# A nanobody against a PTS EIIA domain

The surface this nanobody covers is made of two helical stretches and the loops beside them, with charged, polar and greasy side chains lying close together. It belongs to a PTS EIIA type-2 domain-containing protein from Bacillaceae. Every structure and binding outcome here comes from computation, with nothing measured in a laboratory.

Target sequence: MNNLLNLTQIKLDQNLSSQQEVFELISQIAVDHGIANSKQEVIDGLKHREEESTTGFQDGFAIPHTQTSAITKPGIVVVSSNDGIEWESLDEKPARFFISLLIPEEEVGTTHIKALASLSRMLIHDDKREKLLNAESADTVYETINEALNQ

Starting nanobody: EVQLLESGGGLVQPGGSLRLSCAASGRTSDNSAMGWFRQAPGKGREFVATISWIIGYPYYGDSVKGRFTISRDNSKNTAYLQMNSLRAEDTAVYYCAAASYFTLGKIRESQVDYWGQGTQVTVSS

Residues are numbered sequentially along each chain, without an antibody numbering scheme. Each round makes substitutions in the binder and is compared with the best design so far.

## The polar edge around target Glu52

In round 1, what does Ala99His/Gln111Lys do to CDR3? Binder Ala99 has no steady contact with the target, while binder Gln111 rests against target Glu52.

Result: The pair is expected to enhance affinity greatly, and both substitutions are carried forward. His99 lies against target Glu52 and Ser53 and hydrogen-bonds to the serine, Lys111 forms a salt bridge with Glu52, and binder Tyr101 now reaches target Arg49. Better polar pairing probably explains the gain, though neither substitution can claim it alone.

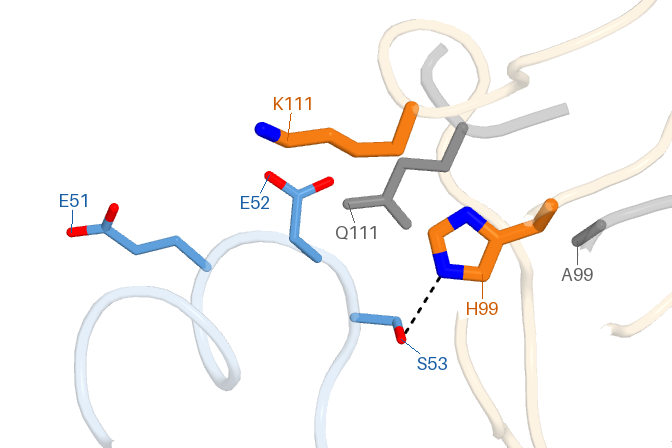
Gln111Lys and Ala99His near target Glu51, Glu52 and Ser53, with old side chains in gray, new ones in orange and target residues in blue. These views use one predicted model apiece and draw its polar contacts as dashes; the discussion ignores those that don't recur across predictions.

Round 2 brings Ile55Arg/Lys111Arg: how do two arginines fare? Binder Ile55, in CDR2, sits on target Ala117, Ser120 and Arg121, and Lys111 holds its salt bridge to target Glu52.

Result: They are expected to reduce affinity sharply and are dropped. The model finds no reliable binding arrangement. Position 111 keeps its charge, so suspicion falls more on position 55, where a positive group would approach target Arg121.

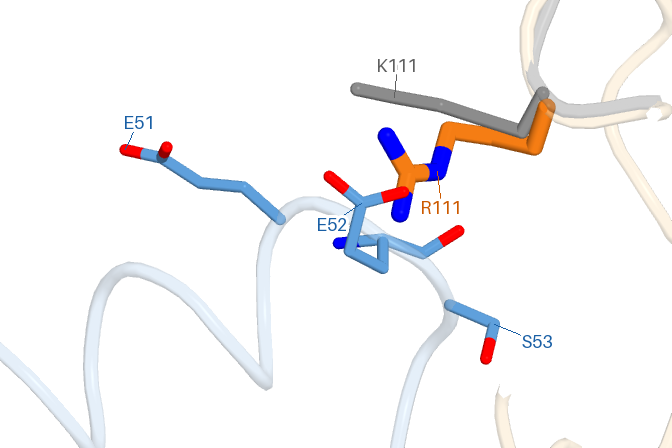
Lys111Arg, overlaid on the earlier design's pose, near target Glu51, Glu52 and Ser53.

## Target Glu88, Leu90 and the helix at Ala117

What follows from Tyr59Ser/Arg108Thr in round 3? Binder Tyr59 leans on target Leu90. Binder Arg108 makes a salt bridge with target Glu88 and a hydrogen bond to the backbone of Glu51.

Result: This variant is expected to reduce affinity heavily, and it is discarded. Its placement on the target is uncertain. Two short, neutral side chains probably give up both the ring's packing and the charge pair, in unknown proportions.

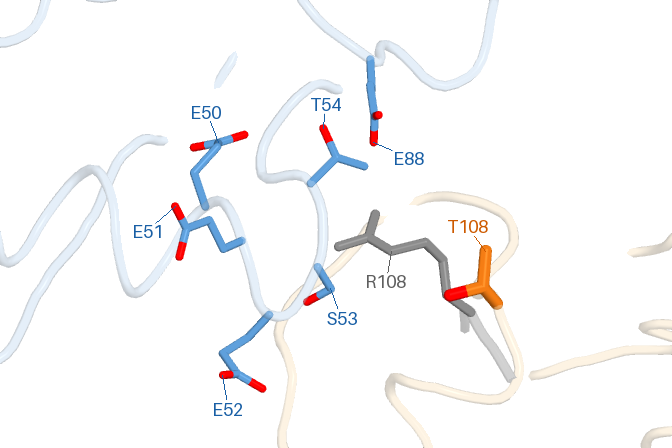
Arg108Thr, overlaid on the earlier design's pose, near target Glu50 through Thr54 and Glu88.

Round 4 tries Ile55Gln alone. What happens when an amide replaces the binder's isoleucine against target Ala117, Ser120 and Arg121?

Result: The single substitution is expected to reduce affinity greatly, so Ile55 stays. No dependable complex emerges. This patch of helix seems to need a nonpolar partner, plausibly because a covered amide loses its water without gaining hydrogen bonds in return.

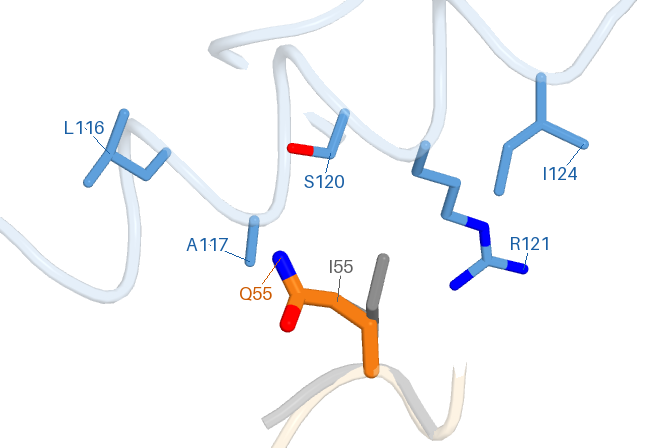
Ile55Gln beside target Leu116, Ala117, Ser120, Arg121 and Ile124.

How does Arg108Lys fare in round 5? The binder's arginine engages both target Glu88 and the Glu51 backbone.

Result: Affinity is expected to stay about the same, and Arg108 is retained. Lysine keeps the Glu88 salt bridge but loses the backbone hydrogen bond, suggesting that this bond contributes little.

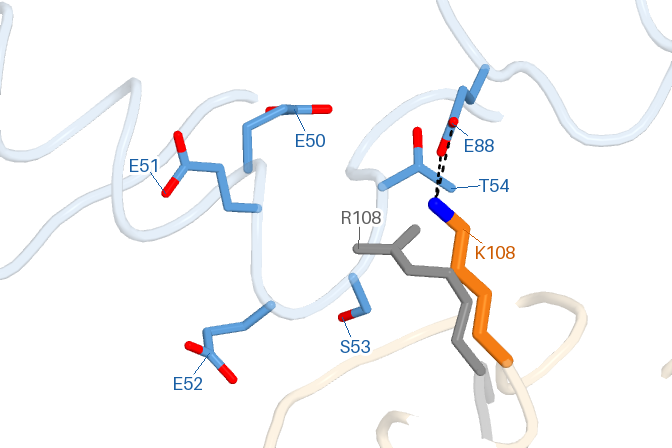
Arg108Lys near target Glu50 through Thr54 and Glu88.

## CDR3 and the loop at target Phe57

Round 6 makes Phe102Asn/Leu104Gly. Binder Phe102 touches target Leu116 and hydrogen-bonds through its backbone to Arg49, while binder Leu104 meets target Phe57. What would you predict?

Result: The combination is expected to reduce affinity steeply and is set aside. The binder can no longer be placed with confidence. Asparagine could still make a backbone bond, so lost hydrophobic surface at one or both positions is the likelier cause.

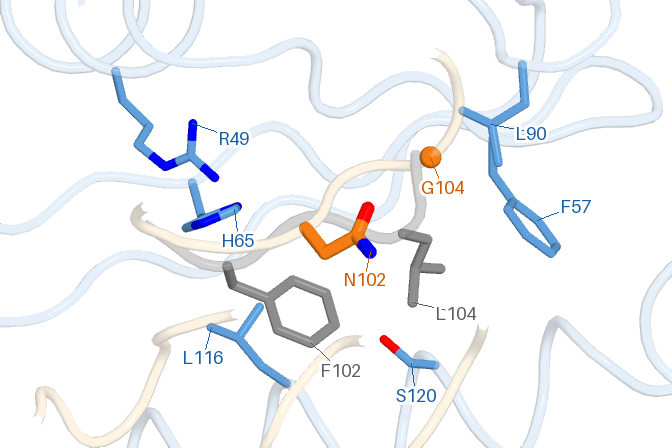
Phe102Asn and Leu104Gly, overlaid on the earlier design's pose, near target Arg49, Phe57, His65, Leu90, Leu116 and Ser120.

And Tyr57Leu/Leu104Arg in round 7? Both original binder residues contact target Phe57, and the tyrosine also reaches target Ile124.

Result: These substitutions are expected to reduce affinity by a wide margin, and neither is kept. The prediction gives no trustworthy pose. Removing a ring and bringing a charge to a greasy patch could each be responsible.

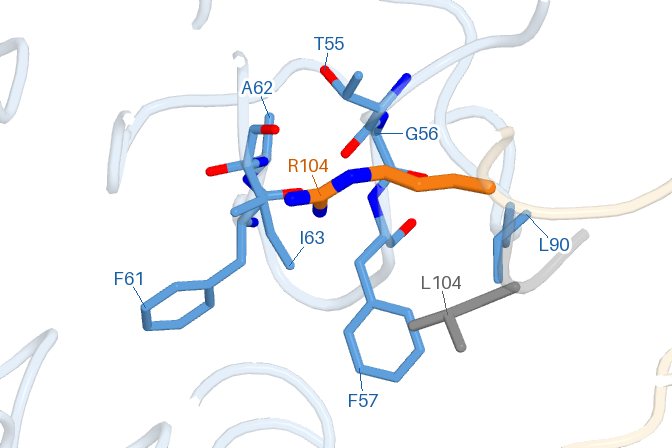
Leu104Arg, overlaid on the earlier design's pose, near target Thr55, Gly56, Phe57, Phe61, Ala62, Ile63 and Leu90.

What does Tyr101Glu/Gly105Leu bring in round 8? Binder Tyr101 lies across target Arg49 and Glu52, and binder Gly105 only grazes target Leu90.

Result: The pair is expected to reduce affinity greatly and goes no further. No convincing arrangement is found. Glutamate might attract target Arg49, but it lacks the ring and could repel Glu52. Leucine may also crowd a loop that relies on glycine's flexibility.

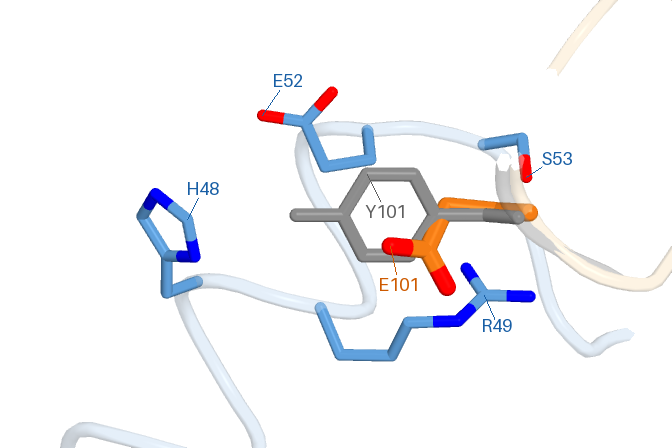
Tyr101Glu beside target His48, Arg49, Glu52 and Ser53.

## The helix from target Ile113 to Arg121

Round 9 introduces Asp30Ser/Ile54Leu. Binder Asp30, in CDR1, touches target Ile113, and binder Ile54, in CDR2, touches Ile113 and Ala117. How does the design respond?

Result: The two are expected to enhance affinity, and both join the best design so far. Ser30 only brushes target Ile113, while Leu54 sits on Leu116 and Ala117. The gain may come from removing a charge beside a hydrophobic residue, from leucine's different branching, or from both.

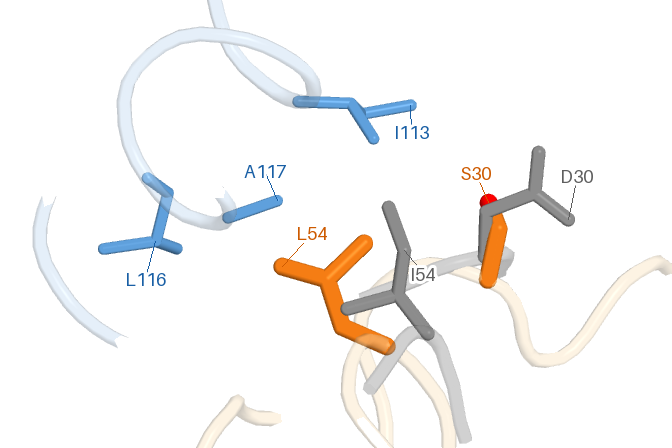
Ile54Leu and Asp30Ser beside target Ile113, Leu116 and Ala117.

Where does Ser30Arg/Ile55Thr lead in round 10? Binder Ser30 has just that faint contact with target Ile113, and Ile55 still covers target Ala117, Ser120 and Arg121.

Result: This variant is expected to reduce affinity sharply and is dropped. Its modelled pose is unreliable. Threonine branches like isoleucine but is smaller and polar, which fits the lesson of round 4, although the arginine may share the blame.

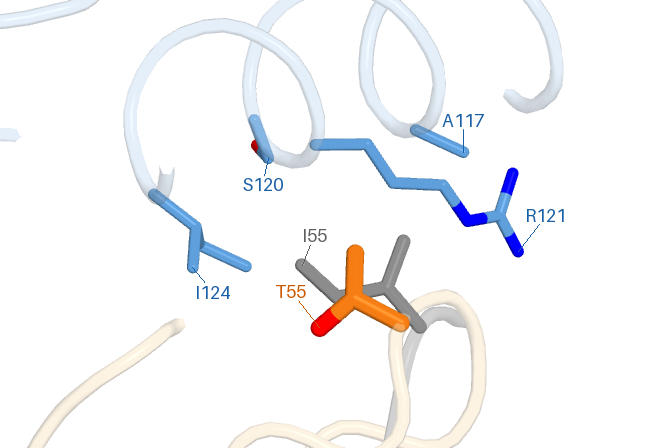
Ile55Thr beside target Ala117, Ser120, Arg121 and Ile124.

## Target Phe57 and the acidic rim

In round 11, what comes of Leu104Trp? The binder's leucine has one steady partner, target Phe57.

Result: Tryptophan is expected to enhance affinity and is carried forward. It packs against target Thr55, Phe57, Ile63, Ser120, Leu123 and Ile124, and hydrogen-bonds to the Thr55 backbone. The large indole apparently fills space between loop and helix that leucine leaves open. Neither glycine nor arginine, tried here earlier, offers such a broad nonpolar face.

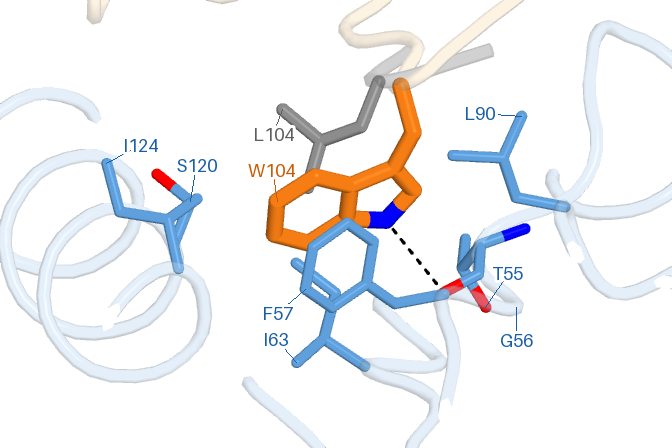
Leu104Trp among target Thr55, Gly56, Phe57, Ile63, Leu90, Ser120 and Ile124.

What about Thr103Gly/Arg108Lys in round 12? Binder Thr103 makes only glancing contact with target Ser53, while Arg108 holds target Glu88 and the Glu51 backbone.

Result: Together they are expected to reduce affinity greatly, and both are rejected. Gly103 skims target Gly56, Gln58 and Leu90, Lys108 pairs with target Glu92 instead, and binder His99 loses its hold on target Ser53. Lysine alone was neutral in round 5, so the likelier cause is that glycine loosens CDR3 and shifts the pose.

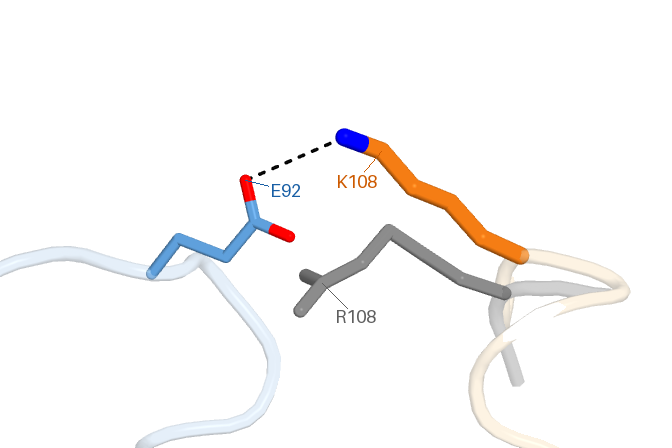
Arg108Lys near target Glu92, with the old binder overlaid on the new pose.

Round 13 combines Arg108Lys/Asp113Asn. Binder Arg108 still engages target Glu88 and Glu51, and binder Asp113 has no lasting target contact. What is the effect?

Result: The pair is expected to leave affinity essentially unchanged and is not adopted. Lys108 bridges to target Glu88, and Asn113 remains out of contact. This supports the suspicion about glycine in the previous round.

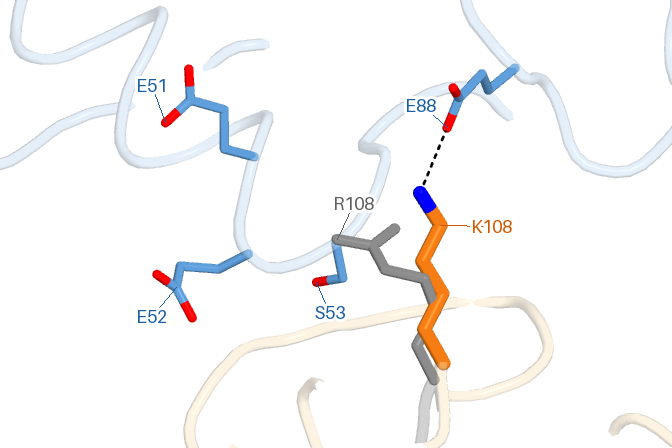
Arg108Lys near target Glu51, Glu52, Ser53 and Glu88.

## Around CDR1 and CDR2

How does Ile55Val/Tyr57His fare in round 14? Binder Ile55 rests on target Ala117, Ser120 and Arg121, and binder Tyr57 spans target Phe57 and Ile124.

Result: The pair is expected to reduce affinity substantially and is discarded. Val55 touches target Ser120, Arg121 and Ile124 but leaves Ala117, and His57 keeps only target Phe57. Both side chains are smaller, so thinner packing is a plausible cause, though their effects cannot be separated.

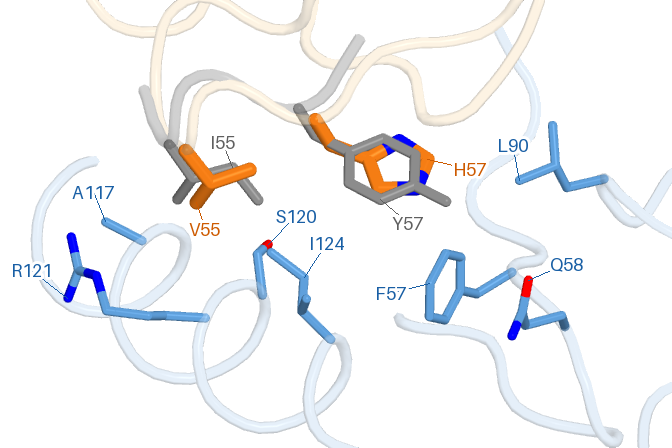
Ile55Val and Tyr57His near target Phe57, Gln58, Leu90, Ala117, Ser120, Arg121 and Ile124.

What does Ser32Lys do in round 15? This CDR1 serine of the binder makes no steady contact with the target.

Result: Affinity is expected to hold roughly level, and serine stays. The lysine finds no partner either. Elsewhere, binder Tyr57 gains contact with target Leu90 and binder Leu54 loses target Ala117, with no evident net effect.

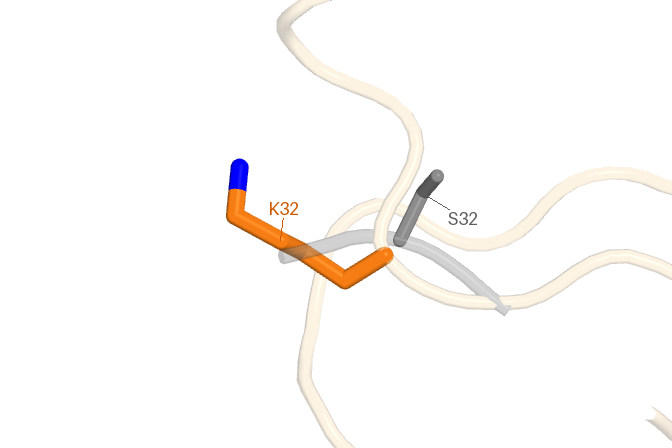
Ser32Lys, with no target residue close enough to be drawn.

Round 16 tries Tyr57Arg/Tyr101Asp. Binder Tyr57 lies on target Phe57 and Ile124, and binder Tyr101 on target Arg49 and Glu52. What happens when charges replace both rings?

Result: The exchange is expected to reduce affinity greatly and is not kept. Asp101 forms a salt bridge with target Arg49 but leaves Glu52, and Arg57 touches only target Phe57. Binder Ile55 also loses target Ala117 and Arg121, and binder His99 no longer packs against target Ser53. The new charge pair apparently cannot repay the lost packing.

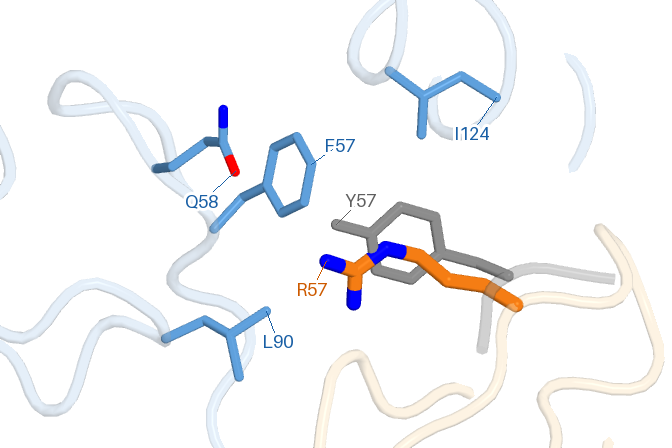
Tyr57Arg near target Phe57, Gln58, Leu90 and Ile124.

## What this target wants

The best design overall comes from round 11 and carries Asp30Ser/Ile54Leu/Ala99His/Leu104Trp/Gln111Lys. Its interface is modelled with confidence, and it is predicted to bind far more strongly than the starting nanobody.

Final nanobody: EVQLLESGGGLVQPGGSLRLSCAASGRTSSNSAMGWFRQAPGKGREFVATISWLIGYPYYGDSVKGRFTISRDNSKNTAYLQMNSLRAEDTAVYYCAAHSYFTWGKIRESKVDYWGQGTQVTVSS

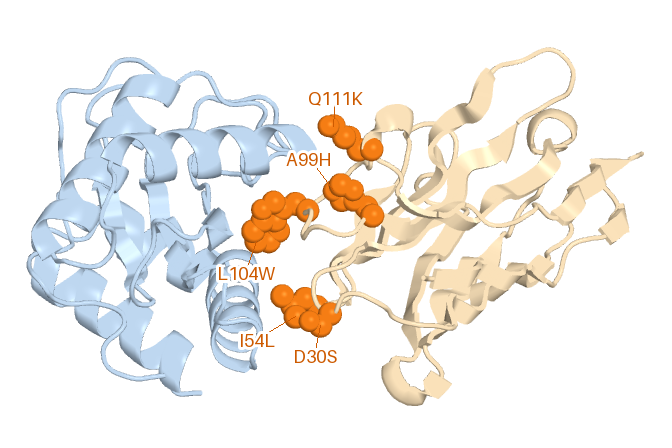
The whole final complex, with the target in pale blue, the binder in pale orange and side chains that differ from the start as orange spheres.

The predictions favor a well-filled hydrophobic center. Binder Trp104 reaches from target Thr55 and Phe57 to Leu123 and Ile124, while binder Ile55 covers the helix at Ala117, Ser120 and Arg121. These two have the clearest support, since each position was changed alone. Binder Leu54 adds nonpolar contact with target Leu116 and Ala117. Aromatic rings at binder positions 57, 59, 101 and 102 also appear useful, although they were only replaced in pairs of substitutions.

At the rim, the predictions favor complementary polar groups: binder His99 for target Ser53, Lys111 for target Glu52, and either arginine or lysine at 108 for target Glu88. A small, neutral serine at binder position 30 suits the edge near target Ile113.

They disfavor polar or smaller residues at binder position 55, trading the interface rings for charges, and probably glycine at 103. Changes at binder positions 32 and 113, which lack steady target contact, offer no predicted gain.